Mutating a minibinder against the TRAM domain of RimO

The target is the TRAM domain of the ribosomal protein uS12 methylthiotransferase RimO from Nitrosomonas europaea: KRLAGKKGRILKVLVDTVDENGVIARSYADAPEIDGVVYIEPDFSIKPGDWVDVRITRTGIHDLWAKKI

The starting design is an 81-residue helical minibinder: SDAAKDRYISKLREKYPGSPRVQELLSEIDGNFSRLSDDQKEEVVELLMGAFLRSKIEKLSQAAADARAEETLQEALRIIQ

Predicted starting complex, target first:
Amino acid sequence: KRLAGKKGRILKVLVDTVDENGVIARSYADAPEIDGVVYIEPDFSIKPGDWVDVRITRTGIHDLWAKKI
Amino acid sequence: SDAAKDRYISKLREKYPGSPRVQELLSEIDGNFSRLSDDQKEEVVELLMGAFLRSKIEKLSQAAADARAEETLQEALRIIQ
Repeated sequence: KRLAGKKGRILKVLVDTVDENGVIARSYADAPEIDGVVYIEPDFSIKPGDWVDVRITRTGIHDLWAKKI
Repeated sequence: SDAAKDRYISKLREKYPGSPRVQELLSEIDGNFSRLSDDQKEEVVELLMGAFLRSKIEKLSQAAADARAEETLQEALRIIQ
């Protein structure tokens, strides 16, 4: 089942990796089945282990795209 | 940006060297990118970024990985067409 209900939503995500290709983070939603990997554009102001607020811009079946707020 | 598009296309070509279909889709995206609006360019770059970042973390057979990349790149082509 897609994560389609999350587009436009603001979530707090835990940053896993940061490099020149982008940021990979994880969402911790209310239900485990919608915990997903989150892709964010490259941003070196973000560090692994940070919690950041993001707005979801696109959803896949098991992952999300987002922009940092 | 055009620079971000070039970066991700290059990385995706390296990631999927044995898939003629992925290479073809990347060439179609690359060849049509300049005529997109700024918003459309951003959407395509986001899809390319996601395809690449996903490829770094997925644990799939090569056939399944190829199919998954093709699906995302076809979505990018929908924006172009």

The site spans several strands and their loops. The target offers a hydrophobic patch at Ile24, Val37 and Tyr39, a polar loop residue in Asn21, and scattered charges, including Asp19, Asp63, Arg58 and Lys67. The binder lays helix 3 across this surface, with helices 1 and 4 adding contacts.

All structures and outcomes here are computed rather than measured, so real binding may differ. Each mutant is made from the running best, initially the starting design, and compared with it.

Problem: What does L53W do in binder helix 3?

Solution: It is predicted to impair binding. The binder's Leu53 rests against target Asn21, Ile24 and Tyr39, and with tryptophan the binder cannot be placed reliably. Both side chains are hydrophobic, so the broad indole ring may simply be the wrong shape.

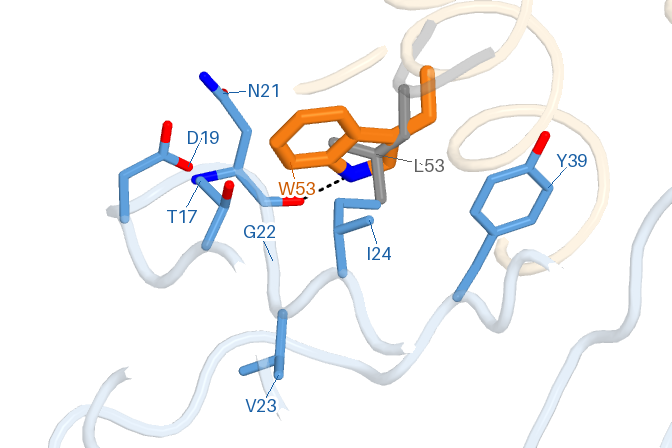
L53W, with the old side chain gray, the new one orange and target residues blue, including Asn21, Ile24 and Tyr39. These views use one predicted model apiece and draw its polar contacts as dashes; the text goes by what most predictions agree on, which may be fewer bonds.

Problem: How do D6A and K11G fare together in helix 1?

Solution: The pair is predicted to impair binding, leaving the docking uncertain. Binder Asp6 has no lasting target contact, while Lys11 leans on the target's Asn21. Glycine removes that side chain and may loosen the helix, though the two mutations are not separated.

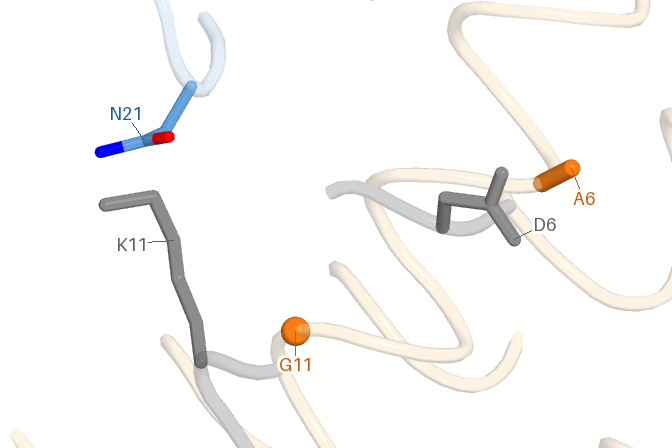
K11G and D6A laid onto the earlier design's pose, with target Asn21.

Problem: What happens when E75R reverses a charge in helix 4?

Solution: Predicted binding is about the same, and the starting design stays. Binder Glu75 forms a salt bridge with target Arg58. Arg75 brings a like charge near it but hydrogen-bonds to the backbone of target Thr59. Arg58 also gains a salt bridge with binder Glu46 and packing from binder Glu43, which may offset the loss.

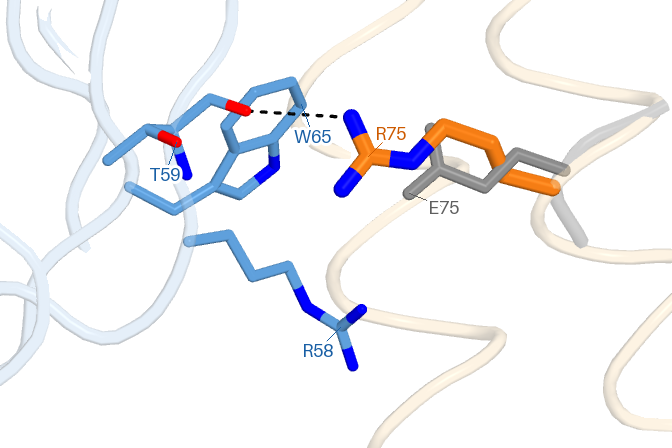
E75R with target Arg58, Thr59 and Trp65.

Problem: What about E43D with L47Y, one turn apart in helix 3?

Solution: This mutant is predicted to impair binding. Both original residues engage target Arg58, Glu43 by charge and Leu47 by packing. A shorter acid may not reach, or a larger ring may crowd it, but there is no dependable complex to settle the question.

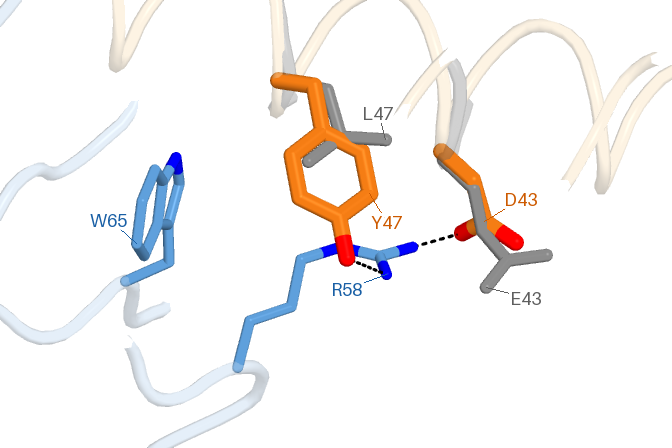
L47Y and E43D with target Arg58 and Trp65.

Problem: How does helix 3 respond to G50A and F52Y?

Solution: Together they are predicted to impair binding, and no clear binding mode emerges. Binder Gly50 grazes target Tyr39 and Trp65, while binder Phe52 lies against target Asn21. Alanine usually favors a helix, but there may be little room for its methyl group beside those rings.

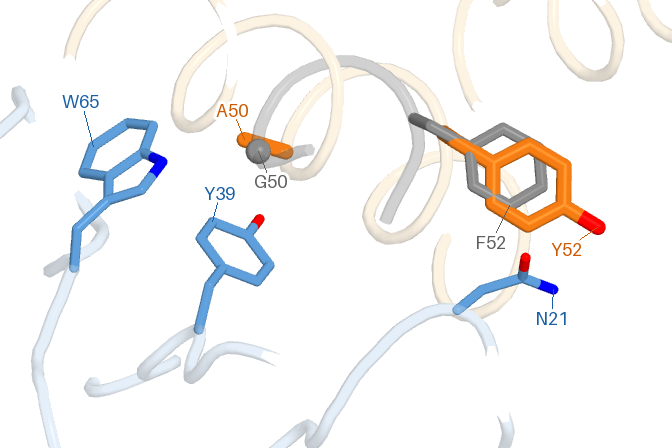
G50A and F52Y with target Asn21, Tyr39 and Trp65.

Problem: What follows from putting two serines, L53S and K56S, into helix 3?

Solution: They are predicted to impair binding, with the binder's position left in doubt. Serine is too small and polar to replace Leu53 against target Ile24 and Tyr39, and it lacks the charge that pairs Lys56 with target Asp19. Either loss could matter.

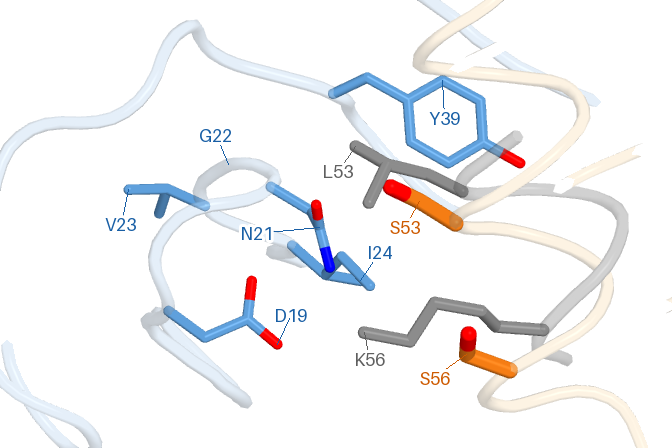
L53S and K56S with target Asp19, Asn21, Ile24 and Tyr39.

Problem: What does exchanging one ring for another, Y8H, do in helix 1?

Solution: The exchange is predicted to impair binding. Binder Tyr8 both presses against target Asn21 and hydrogen-bonds to its backbone. The shorter histidine probably cannot do both jobs, although the mutant's modelled complex is too uncertain to show this.

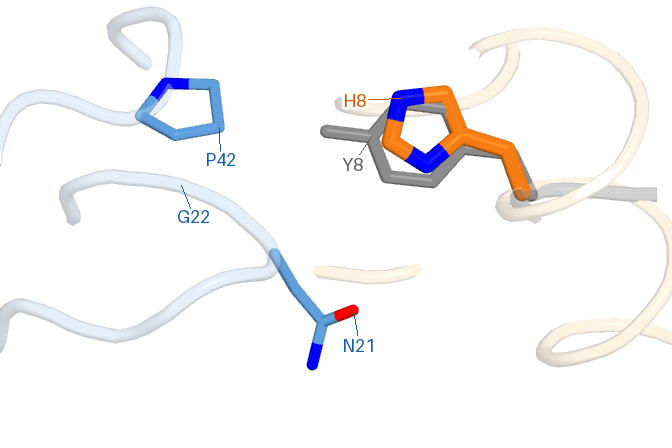
Y8H with target Asn21, Gly22 and Pro42.

Problem: How does F52Y fare when paired with S10A in helix 1?

Solution: This pair is predicted to improve binding, and the mutant becomes the running best. The contacts do not explain why: binder position 10 has no consistent partner before or after, and Tyr52 meets target Asn21 as Phe52 did. Alanine may steady its helix, or the hydroxyl may suit the polar loop. The result also points to G50A as the likelier trouble in the earlier pairing.

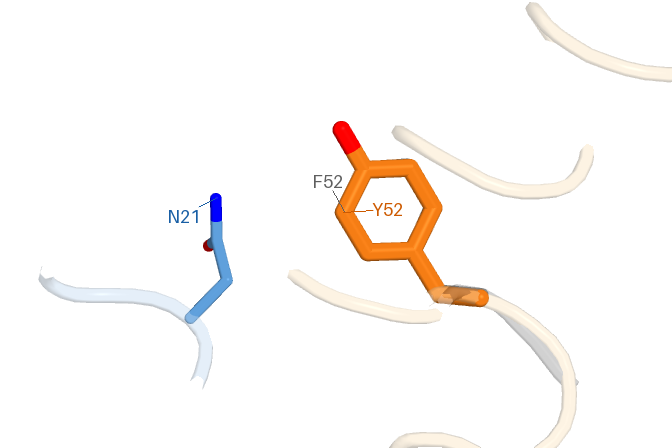
F52Y with target Asn21.

Problem: What does E75R do on this new background?

Solution: It leaves predicted binding essentially unchanged and is not kept. Binder Arg75 gives up the salt bridge to target Arg58, instead lying against it and bonding to the backbone of target Thr59. Binder Glu46 gains a salt bridge to Arg58 as Glu43 loses one, so the trades appear to cancel.

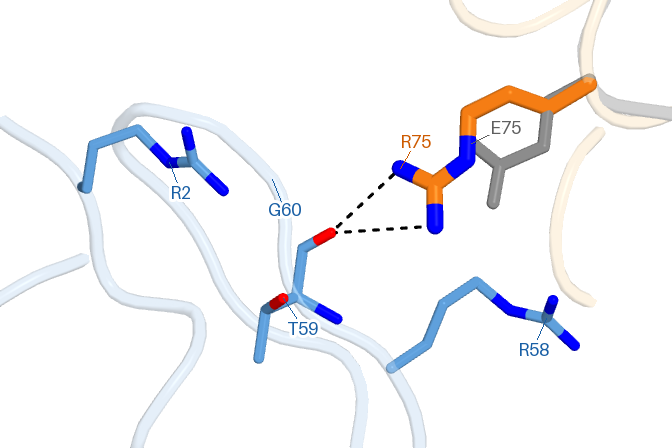
E75R with target Arg2, Arg58, Thr59 and Gly60.

Problem: What comes of adding an acid to helix 4 with A64E?

Solution: It is predicted to improve binding greatly and joins the running best. Neither alanine nor glutamate here touches the target consistently, so direct contacts offer no explanation. Glutamate might stabilize the binder's own helix, perhaps through its Arg68 one turn away, or improve the overall charge balance.

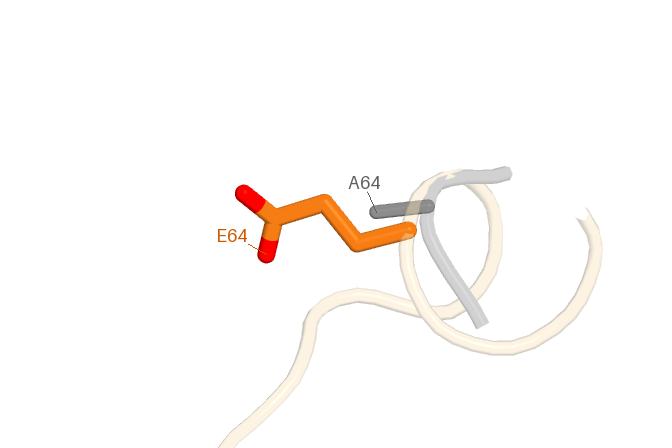
A64E, with no target residue close enough to be drawn.

Problem: How do two aromatics, E46Y and K56F, fare in helix 3?

Solution: They are predicted to impair binding severely, and the binder has no settled placement. Its Glu46 pairs with target Lys67 and has a backbone hydrogen bond with target Trp65, while its Lys56 pairs with target Asp19. Neutral rings can form neither salt bridge, a plausible reason for the drop.

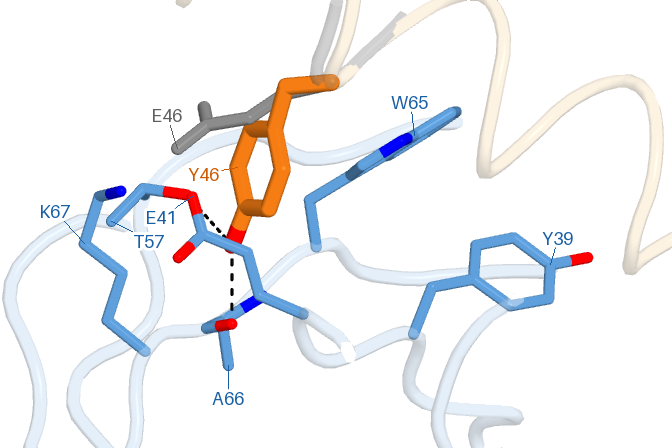
E46Y with target Tyr39, Glu41, Trp65 and Lys67.

Problem: What is the effect of G50S in helix 3 with E71F in helix 4?

Solution: The combination is predicted to impair binding sharply, with no trustworthy docking. Binder Glu71 only brushes target Ile61, and binder Gly50 sits lightly against target Tyr39 and Trp65. As with alanine, a side chain at 50 may hold the helix off those rings, but the phenylalanine could also contribute.

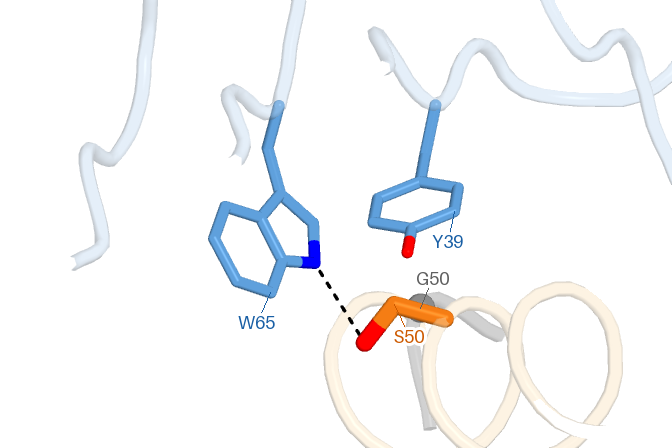
G50S with target Tyr39 and Trp65.

Problem: What if helix 3 carries both E43K and L53S?

Solution: Predicted binding is heavily impaired, and the arrangement of the complex becomes unclear. Lysine puts a positive charge where Glu43 pairs with target Arg58. Serine strips away the leucine that covers target Asn21, Gly22, Ile24 and Tyr39. Repulsion and lost packing are both credible causes.

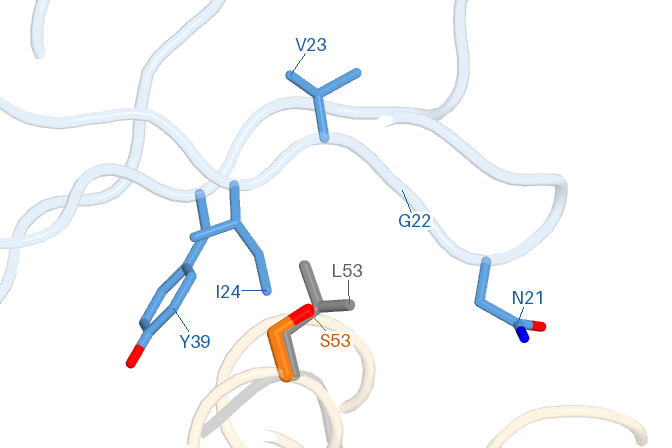
L53S laid onto the earlier design's pose, with target Asn21, Gly22, Ile24 and Tyr39.

Problem: What happens when E75R comes with K11L in helix 1?

Solution: The two are predicted to improve binding, and both enter the running best. Binder Leu11 only skims target Asn21, where Lys11 packed, and binder Leu53 also loses its packing there. Arg75 again lies along target Arg58 and bonds to the Thr59 backbone. Binder Glu46 gains a salt bridge to Arg58, and binder Arg68 settles against target His62. E75R alone made little difference earlier, which hints at a role for leucine, but the background has changed and K11L is never tested alone.

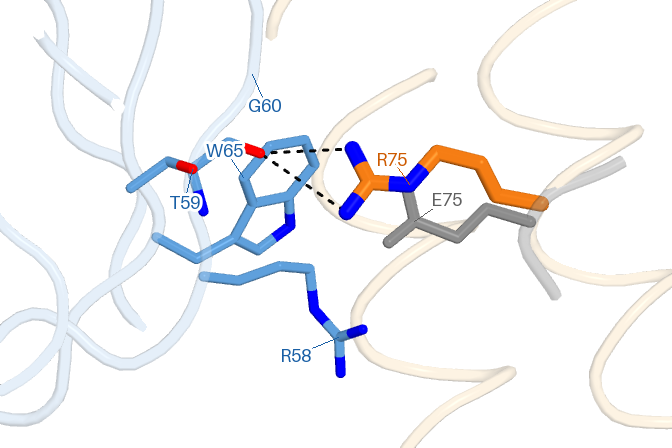
E75R with target Arg58, Thr59, Gly60 and Trp65.

Problem: What does G50F do by itself in helix 3?

Solution: It is predicted to impair binding drastically. The binder's glycine lets the helix pass close to target Tyr39 and Trp65, and with phenylalanine no convincing complex forms in the prediction. Crowding would fit this result and the alanine and serine mutants too.

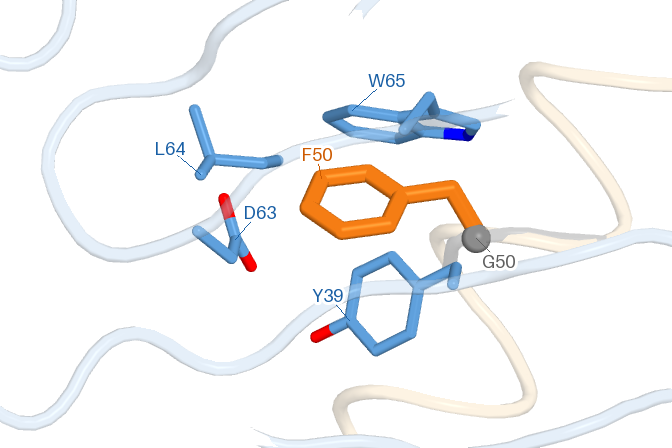
G50F laid onto the earlier design's pose, with target Tyr39, Asp63, Leu64 and Trp65.

Problem: How does the binder take two smaller residues, Y8G and I57V?

Solution: They are predicted to impair binding by a wide margin, leaving its orientation unresolved. Glycine removes Tyr8's ring and its hydrogen bond at target Asn21. In helix 3, valine trims a carbon from Ile57, which sits on target Ile24 and Val37. The Y8H result makes position 8 a suspect without clearing the valine.

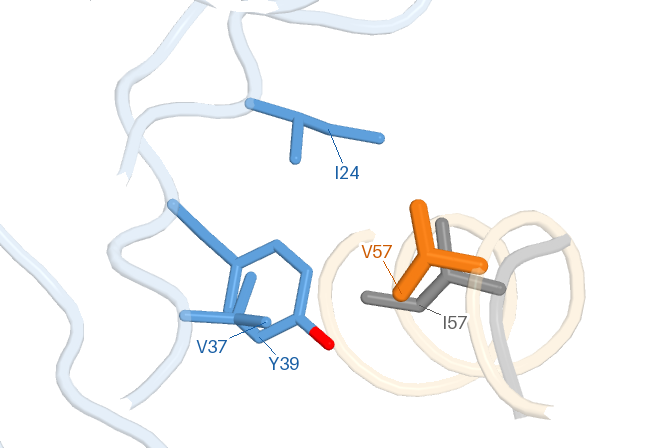
I57V with target Ile24, Val37 and Tyr39.

Problem: What about R7Y in helix 1 together with L53F?

Solution: This mutant is predicted to impair binding greatly and cannot be docked with confidence. In the running best, Arg7 hydrogen-bonds to target Asn21, and Leu53 fits against target Gly22, Ile24 and Tyr39. Phenylalanine may share tryptophan's apparent shape problem, though losing the arginine could matter as much.

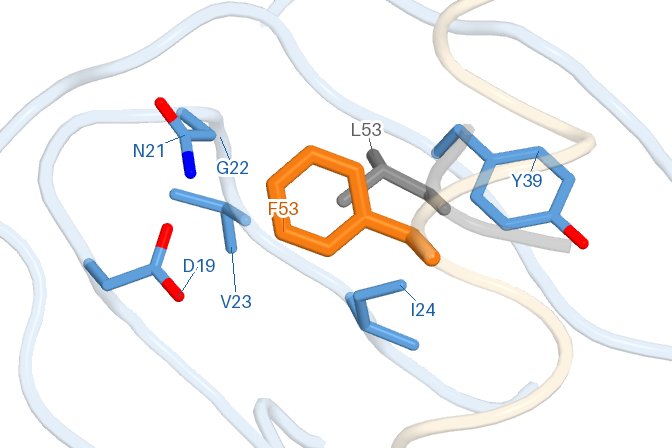
L53F with target Asn21, Gly22, Ile24 and Tyr39.

Problem: How does R7Y fare alongside E43Q in helix 3?

Solution: Predicted binding is badly impaired, with no reliable bound structure. Binder Glu43 by now makes only glancing contact with target Arg58, so the loss of Arg7's hydrogen bond to target Asn21 is a tempting explanation. Glutamine also removes a negative charge, however, and neither mutation is isolated.

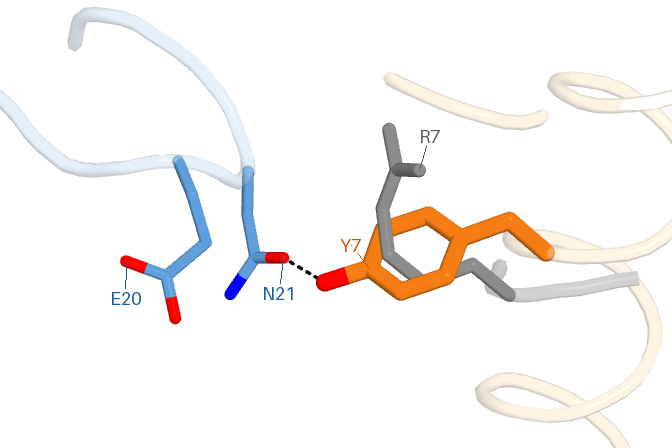
R7Y with target Glu20 and Asn21.

The overall best design carries S10A, K11L, F52Y, A64E and E75R. Together these are predicted to improve binding greatly over the start, with a confidently modelled interface. Its sequence is: SDAAKDRYIALLREKYPGSPRVQELLSEIDGNFSRLSDDQKEEVVELLMGAYLRSKIEKLSQAEADARAEETLQRALRIIQ

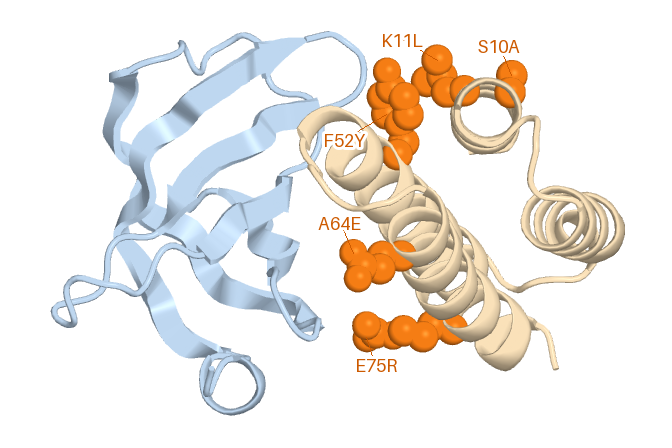
The final complex, with the target pale blue, the binder pale orange and side chains that differ from the start as orange spheres.

For this target, the predictions favor a helix lying close against the strands. Binder Leu53 and Ile57 cover the target's Ile24, Val37 and Tyr39 patch, binder Met49 lies along target Tyr39, Ile40 and Glu41, and glycine at binder position 50 appears to leave room for target Tyr39 and Trp65. Around the target's Asn21, they favor long or aromatic side chains with polar tips: Arg7 and Tyr8 supply hydrogen bonds, and Tyr8 and Tyr52 supply packing.

Complementary charges surround this core. Binder Glu42 and Glu46 meet target Lys67, Glu46 also meets target Arg58, and binder Arg54 and Lys56 pair with target Asp63 and Asp19, respectively. Binder Leu47 rests on target Arg58, while position 75 accepts glutamate or arginine. Glutamate at binder position 64 gives the clearest predicted gain despite having no steady target contact.

The predictions argue against adding a side chain at binder position 50, putting an aromatic or serine at 53, shrinking Tyr8, replacing Arg7 with tyrosine, or removing the charges along helix 3. Of these warnings, only G50F, L53W and Y8H rest on single mutations, and the others are inferred from pairs.